# Mutations in a minibinder designed against an Ilyomonas limi protein

The target is the DUF2383 domain-containing protein of Ilyomonas limi.

Target sequence: MPASMNPNQPLPQKKANQHNMQVADKLHGLVNTLQHANNGFKHIAERCQNRKTQTVVFGLATETFQVYKELASQMQVLKCKDSINHVLYNDCKTDIVNEQQAPKIDDTDKVLDECTQIEKNLITEFRKLLNDSLISGDLRKLLQAQLNSFLYSFVKLKMLRNYQSKTIDYGIIF

Starting binder sequence: MKELIKKIVEEYLKSGNGDPKEVFEKLKEVAKERDSWAVEDIYYFLKDFEEKGNKDFELGVEMVYEILKLYE

Modelled complex:
């Protein structure tokens, strides 16, 4: 940093970079949560015996992955002005995903209970950002829209339990 | 307003005789207050439900109940 800078003159690019890094750091927690949630939903879906429920939970995993990619890309852009390393972090998926044979879940209530733990954690992490004063403007609107979409999808899954005994076609109504 | 929304939904579900459209519209009005995270998310849910043209108001009210459970 040049020692000759006037202390009353802001360094617009340095100040913008500090802000971007702070926002990227806030996003980091949510991006990690989305990655874990995606893996969690996939793991639950692979164990589902009920095909309709399995399809909906795989849909949750897909939606979670799409949101993860979008926010990881936003984080890359925020950090690319300062560092190349965050690009590698966002593109590096953990190889810890275990293909071990896990017990199948034939009870829809168990599937919903396991999903609920992931869902509540996602809601909490989204809300931490939505209430953060550094998160504003178009990013805040994006996060709110993503949370709204997740809430609809989470509740749609819950409604399968409530309607599956009444008609075969309730999954289509959503 | 979360408590009021919960009361409205529970009364409707318990009675089974309410008009779901009237309940849905009442929930929309109450949720406009947006005085908590749960109420704000219910507000956006109801707005989006209506904008998608969904006329199954009973379903919409039941989905609000499920949202409330996610915030417990």
């Amino acid at each position: 940093m040049p020692a000759s800078m006037n202390p009353n003159q802001p360094l617009p690019q340095k100040k913008a970079n500090q802000h971007n890094m702070q926002v990227a750091d806030k996003l980091h927690g949510l991006v990690n949560t989305l990655q874990h949630a995606n893996n969690g939903f996939k793991h639950i879906a692979e164990r589902c015996q009920n095909r309709k429920t399995q399809t909906v939970v795989f849909g949750l995993a897909t939606e979670t992955f799409q949101v993860y990619k979008e926010l990881a890309s936003q984080m890359q852009v925020l950090k690319c002005k300062d560092s190349i390393n965050h690009v590698l972090y966002n593109d590096c998926k953990t190889d810890i995903v275990n293909e071990q044979q896990a017990p199948k879940i034939d009870d829809t209530d168990k599937v919903l209970d396991e999903c609920t733990q992931i869902e509540k954690n996602l809601i909490t992490e989204f809300r931490k950002l939505l209430n953060d004063s550094l998160i504003s403007g178009d990013l805040r609107k994006l996060l709110q829209a993503q949370l709204n979409s997740f809430l609809y999808s989470f509740v749609k899954l819950k409604m399968l339990r409530n309607y599956q005994s009444k008609t075969i076609d309730y999954g289509i109504i959503f | 307003m979360k408590e009021l929304i919960k009361k409205i939904v529970e009364e409707y579900l318990k009675s089974g005789n309410g008009d779901p459209k009237e309940v849905f519209e009442k929930l929309k009005e109450v949720a406009k207050e947006r005085d908590s995270w749960a109420v704000e998310d219910i507000y956006y849910f109801l707005k989006d439900f209506e904008e998608k043209g969904n006329k199954d108001f009973e379903l919409g009210v039941e989905m609000v109940y499920e949202i409330l459970k996610l915030y417990e």

No experiment stands behind these structures or binding outcomes; all are computed predictions.

## Trial 1: Positions 66 and 69

The binder receives arginine in place of Glu66 and phenylalanine in place of Lys69, both in helix 4. Glu66 lies against target Val155 and Lys158 and hydrogen-bonds to Asn162, while Lys69 only grazes target Lys120.

According to the model, the pair likely diminishes binding greatly, and the starting design remains the incumbent. No reliable binding mode emerges. Arginine may be repelled by target Lys158, but its effect cannot be separated from that of the phenylalanine.

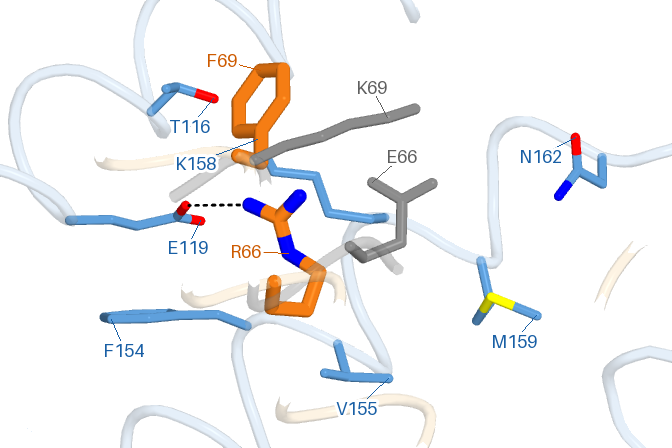
Arginine in place of Glu66 and phenylalanine in place of Lys69, with old side chains gray, new ones orange and target residues, including Val155, Lys158 and Asn162, blue. Dashes in these pictures mark polar contacts in a single prediction; only those that persist from model to model count as bonds in the text.

## Trial 2: Positions 45 and 70

This trial puts tyrosine in place of Phe45 and phenylalanine in place of Leu70. Phe45, in helix 3, rests on target Tyr152, and Leu70, in helix 4, meets target Ile123 and Phe154.

The predicted outcome for binding is a steep decline, and neither mutation is kept. The binder cannot be placed with confidence. Both mutations enlarge side chains already touching the target, so crowding at either site is plausible.

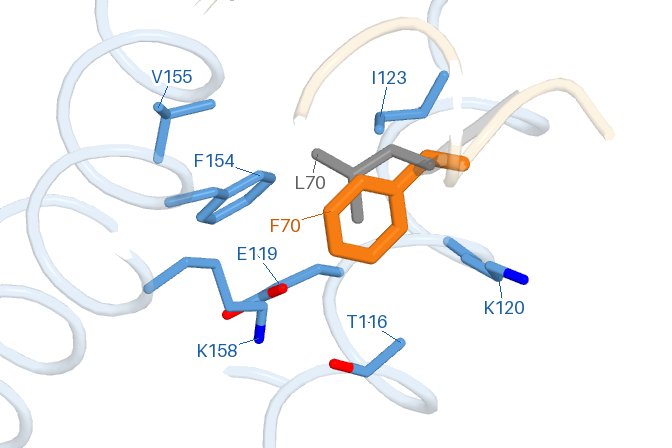
Phenylalanine in place of Leu70, overlaid on the incumbent's pose near target Ile123 and Phe154.

## Trial 3: Positions 69 and 70

Helix 4 takes arginine in place of Lys69, which brushes target Lys120, and methionine in place of Leu70, which contacts target Ile123 and Phe154.

What the pair does to this binder is lower its predicted affinity sharply, so the incumbent stands. The modelled complex is too uncertain to yield contacts. Flexible methionine may fill the site less well than branched leucine, although the arginine could also be responsible.

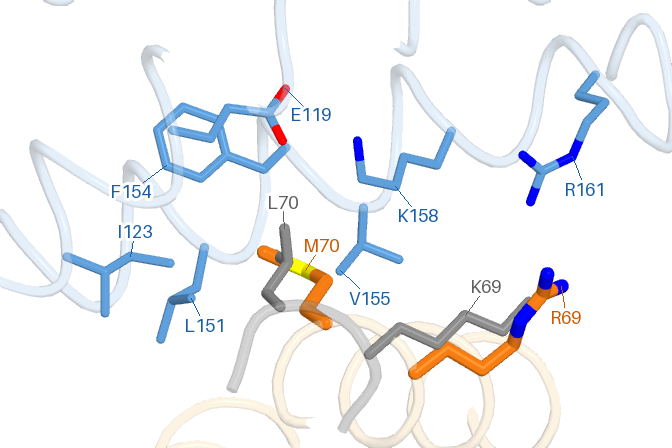
Methionine in place of Leu70 and arginine in place of Lys69, with target Ile123, Phe154 and Arg161.

## Trial 4: Position 71

The mutation is leucine in place of Tyr71, a helix 4 residue that leans on target Ile123.

In this binder, the leucine reduces predicted binding, and the incumbent is unchanged. Leu71 still reaches Ile123, so the contacts do not explain the loss. The smaller side chain may simply bury less surface.

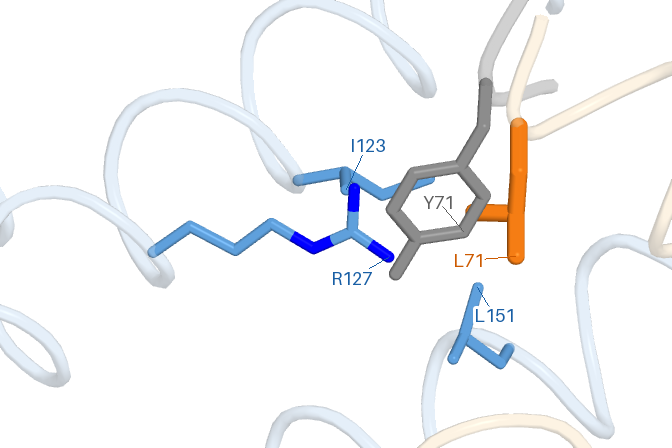
Leucine in place of Tyr71, with target Ile123, Arg127 and Leu151.

## Trial 5: Positions 41 and 71

Asparagine in place of Asp41 is combined with leucine in place of Tyr71. Asp41, in helix 3, forms a salt bridge with target Arg127, hydrogen-bonds to Gln144 and touches Leu151. Tyr71 contacts target Ile123.

As a result of the two mutations, predicted affinity increases, and both pass into the new incumbent. Asn41 loses the salt bridge but retains Gln144 and Leu151, and Leu71 stays on Ile123. Binder Glu40 also loses its bridge to Arg127, while binder Trp37 gives up target Asn131 for Ile123 and Leu147.

Because Leu71 alone is unfavorable, the gain points to Asn41, at least in this pairing. A neutral amide probably costs less to bury beside Leu151 than a carboxylate, and Trp37 may benefit from its more hydrophobic neighbors.

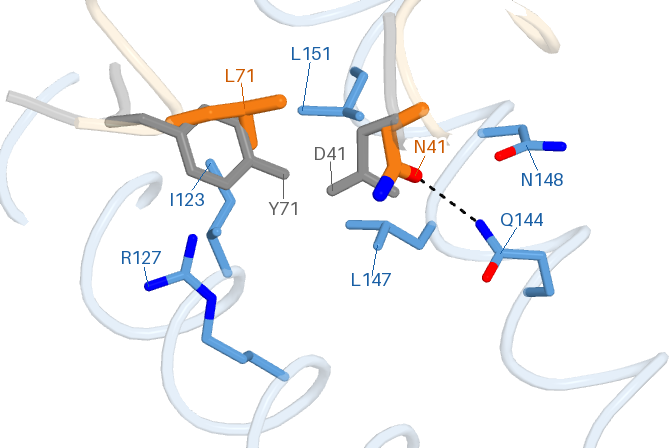
Asparagine in place of Asp41 and leucine in place of Tyr71, with target Ile123, Arg127, Gln144 and Leu151.

## Trial 6: Positions 41, 44 and 63

The binder receives leucine in place of each of Asn41, Tyr44 and Met63. In helix 3, Asn41 hydrogen-bonds to target Gln144 and touches Leu151, and Tyr44 lies against Gln144. In helix 4, Met63 contacts target Tyr152 and Val155.

The model indicates that these mutations likely weaken binding severely, and they are discarded. No dependable complex is obtained. Leucine cannot supply the hydrogen bond to Gln144, which may matter, but altered shape at the other two sites could contribute as much.

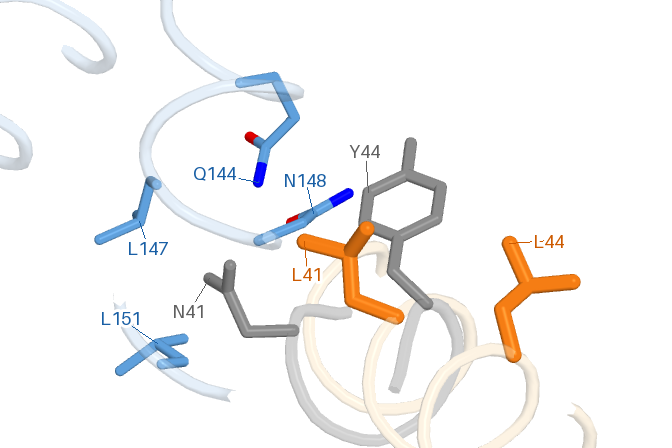
Leucine in place of Asn41 and of Tyr44, overlaid on the incumbent's pose near target Gln144, Asn148 and Leu151.

## Trial 7: Position 37

Helix 3 takes aspartate in place of Trp37, whose ring lies against target Ile123, Arg127 and Leu147.

The computed outcome is a large decline in binding, so Trp37 stays. The variant has no well-defined position on the target. Although aspartate could in principle pair with Arg127, a small charged group probably cannot replace the broad nonpolar surface of the indole.

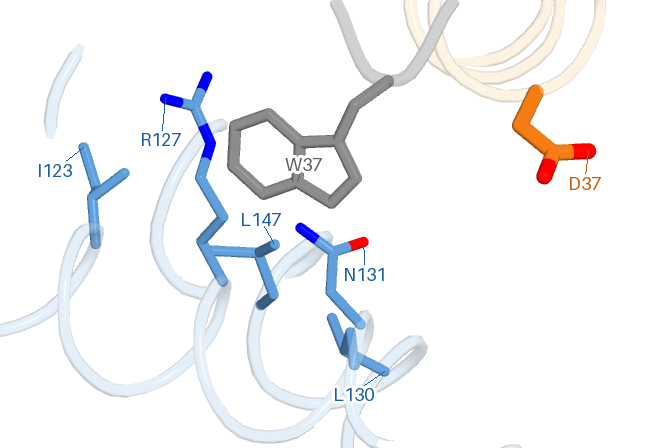
Aspartate in place of Trp37, overlaid on the incumbent's pose near target Ile123, Arg127 and Leu147.

## Trial 8: Position 49

This trial puts tyrosine in place of Phe49, a helix 3 residue in marginal contact with target Tyr152.

The effect on this binder is to raise predicted affinity, and Tyr49 joins the incumbent. Its ring now settles against Tyr152, and binder Glu66 gains a contact with target Met159. Tyrosine may suit a partly exposed site, offering aromatic packing with a tip that water can solvate.

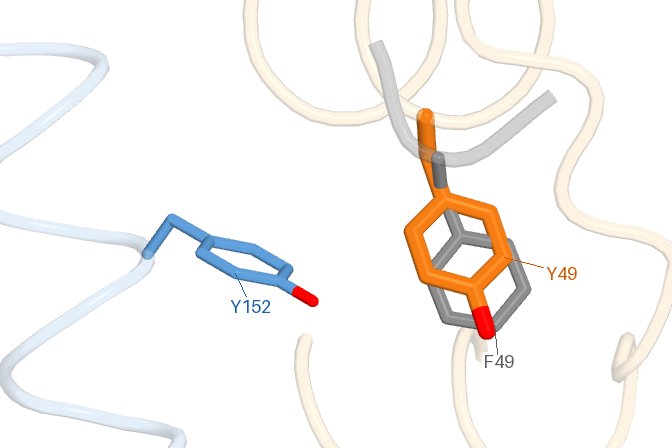
Tyrosine in place of Phe49, with target Tyr152.

## Trial 9: Position 56

The mutation is asparagine in place of Asp56, a binder loop residue with no persistent target contact.

In this binder, the asparagine greatly reduces modelled binding and is not retained. The binding mode becomes uncertain, and direct contacts offer no explanation. The aspartate may stabilize the loop leading into helix 4 or contribute a useful negative charge at longer range.

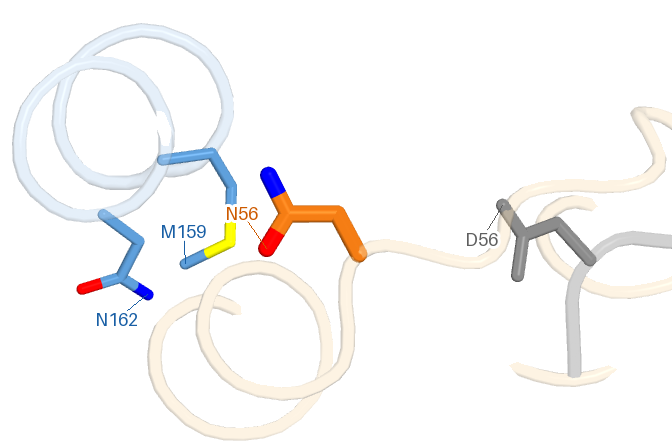
Asparagine in place of Asp56, overlaid on the incumbent's pose with target Met159 and Asn162.

## Trial 10: Positions 48, 58 and 62

Helix 3 receives methionine in place of Asp48, and helix 4 receives lysine in place of Glu58 and aspartate in place of Glu62. Neither Asp48 nor Glu58 consistently touches the target, and Glu62 only skims target Met159.

As a result of these mutations, computed affinity increases, and all three enter the incumbent. Met48 lies across target Asn148 and Tyr152, Asp62 hydrogen-bonds to target Tyr163, and Lys58 grazes that same tyrosine. Binder Lys52, Leu59 and Ile67 gain contacts with target Tyr152, Tyr163 and Val155, respectively. Fuller burial of Tyr152 and the new hydrogen bond are both plausible causes, but no variant isolates either.

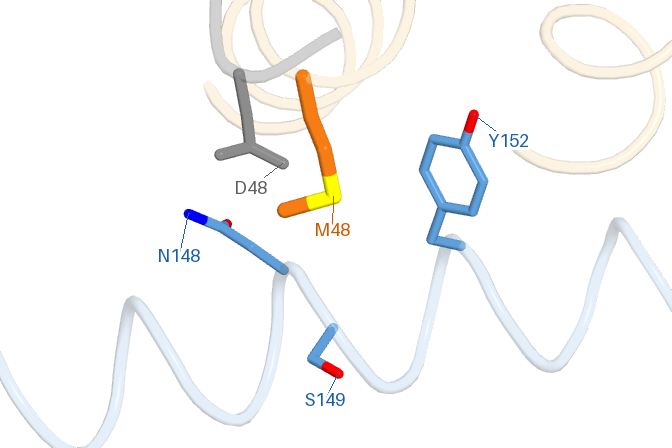
Methionine in place of Asp48, with target Asn148, Ser149 and Tyr152.

## Trial 11: Position 59

Helix 4 takes methionine in place of Leu59, which rests on target Met159 and Tyr163.

By the model's account, the mutation likely has little or no effect on binding, and the incumbent keeps Leu59. Met59 preserves both contacts and also reaches target Ile173. Binder Asp56 gains a salt bridge with target Lys166, and a contact with Met159 passes from binder Glu66 to Asp62. The site appears to accept either hydrophobic side chain, with no evident benefit from the added contacts.

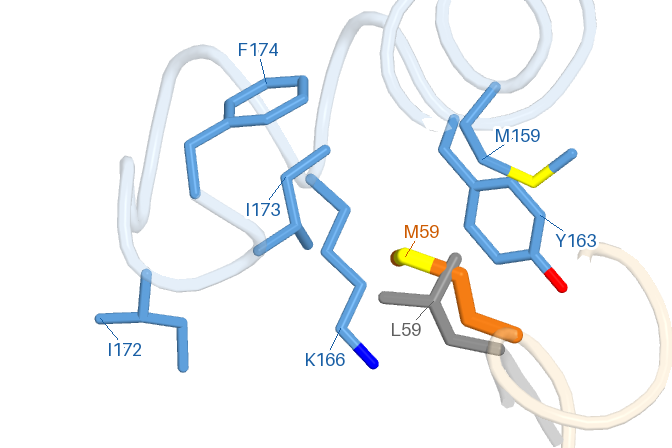
Methionine in place of Leu59, with target Met159, Tyr163, Lys166 and Ile173.

## Trial 12: Positions 44, 54 and 56

The binder receives asparagine in place of Tyr44, glycine in place of Asn54 and asparagine in place of Asp56. Tyr44 covers target Gln144 and Asn148, while loop residues Asn54 and Asp56 lightly touch target Tyr152 and Tyr163, respectively.

The predicted outcome is a severe decline in binding, and the incumbent stands. No trustworthy arrangement of the two chains is found. Asn56 is already damaging alone in trial 9, so this result cannot establish the cost of removing the Tyr44 ring or introducing glycine.

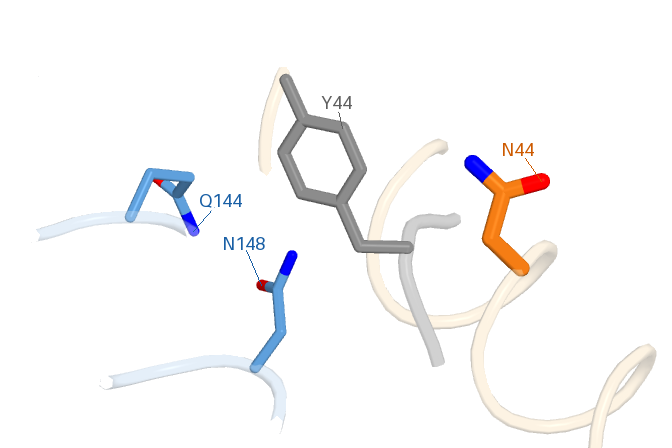
Asparagine in place of Tyr44, overlaid on the incumbent's pose near target Gln144 and Asn148.

## Trial 13: Position 49

This trial puts glutamate in place of Tyr49, which sits against target Tyr152.

What glutamate does here is lower predicted affinity steeply, so Tyr49 is kept. The model cannot settle on a bound orientation. Together with trial 8, this suggests that Tyr152 favors an aromatic neighbor, accommodating a hydroxyl on the ring but not a carboxylate instead of it.

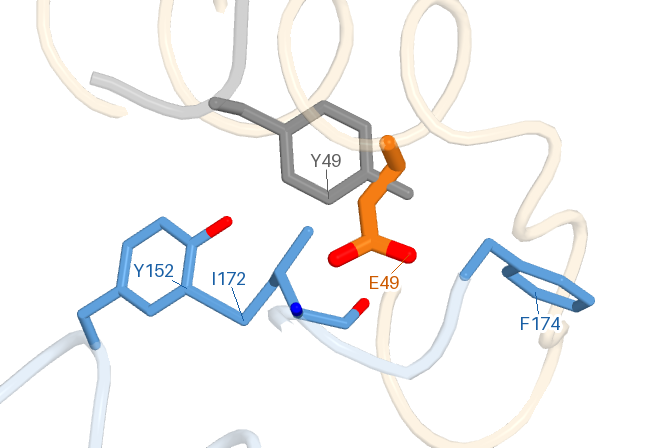
Glutamate in place of Tyr49, overlaid on the incumbent's pose with target Tyr152, Ile172 and Phe174.

## Trial 14: Positions 45, 52 and 63

The mutations are methionine in place of Phe45, leucine in place of Lys52 and alanine in place of Met63. Phe45 and Lys52 contact target Tyr152 from helix 3, and Met63 meets target Val155, Lys156 and Met159 from helix 4.

In this binder, the combination strongly reduces expected binding and is dropped. The new contacts cannot be assigned reliably. Alanine may leave a cavity, and the other mutations may disturb the packing around Tyr152, but their shares are unknown.

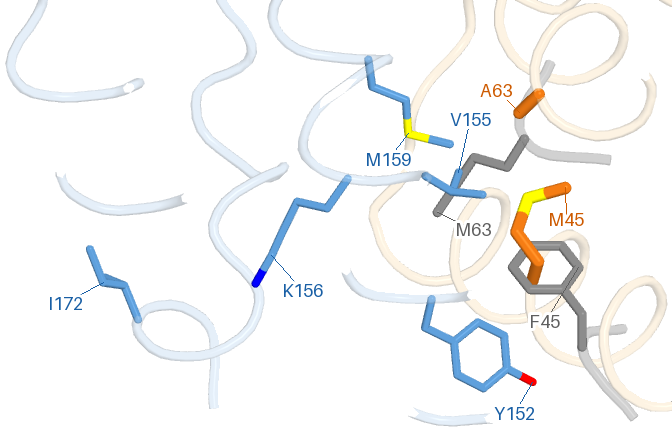
Alanine in place of Met63 and methionine in place of Phe45, with target Tyr152, Val155, Lys156 and Met159.

## Trial 15: Position 70

Helix 4 takes lysine in place of Leu70, which nestles among target Lys120, Ile123 and Phe154.

As a result of the mutation, predicted affinity decreases greatly, and Leu70 stays. Lys70 forms a salt bridge with target Glu119 and touches Ile123, Phe154 and Val155, while binder Glu40 gains a bridge to target Arg140. However, binder Met63, Ile67 and Leu71 lose contacts with target Lys156, Val155 and Ile123, respectively.

The charge pairs apparently fail to offset looser packing along helix 4. A preference for leucine's compact nonpolar shape would also fit trials 2 and 3, although each includes a second mutation.

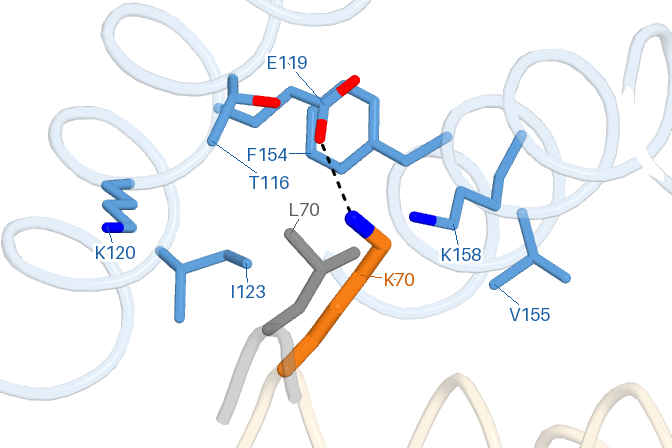
Lysine in place of Leu70, with target Glu119, Ile123, Phe154 and Val155.

## The resulting design and the target's preferences

The best design is the incumbent from trial 10, which is predicted to bind far better than the start. It carries the new residues Asn41, Met48, Tyr49, Lys58, Asp62 and Leu71.

Final binder sequence: MKELIKKIVEEYLKSGNGDPKEVFEKLKEVAKERDSWAVENIYYFLKMYEEKGNKDFKLGVDMVYEILKLLE

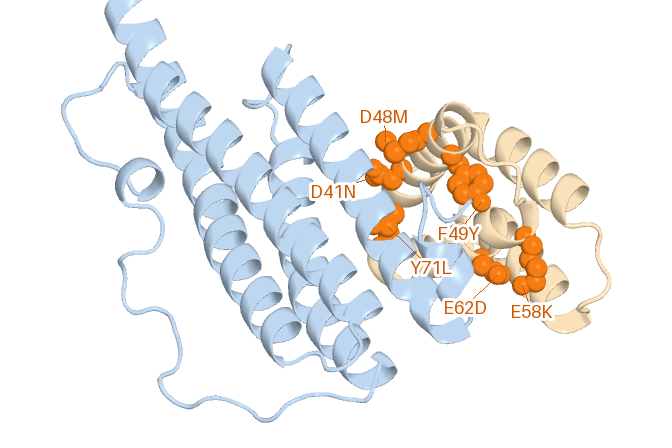
The whole final complex, with the target pale blue, the binder pale orange and side chains that differ from the start as orange spheres.

The predictions favor a largely hydrophobic and aromatic face on binder helices 3 and 4. On helix 3, they favor a large ring at position 37, against target Arg127, Leu130 and Leu147, and a neutral hydrogen-bonding side chain at 41, facing target Gln144 and Leu151. Binder Tyr44 covers target Gln144 and Asn148, while binder Phe45, Met48, Tyr49 and Lys52 surround target Tyr152. Of these five positions, only 49 is tested alone, and tyrosine fares best there.

On helix 4, the predictions favor leucine at 70, against target Ile123 and Phe154, and accept leucine or methionine at 59, against target Met159 and Tyr163. The best design also places nonpolar Met63 and Ile67 on target Val155, Glu66 beside target Lys158, and Asp62 in a hydrogen bond with target Tyr163, although their individual contributions are unresolved. Leu71 is supported only in combination with Asn41.

The predictions argue against acidic replacements for the rings at 37 and 49, lysine at 70, and asparagine at loop position 56. Across these trials, they favor preserving close nonpolar packing over adding salt bridges.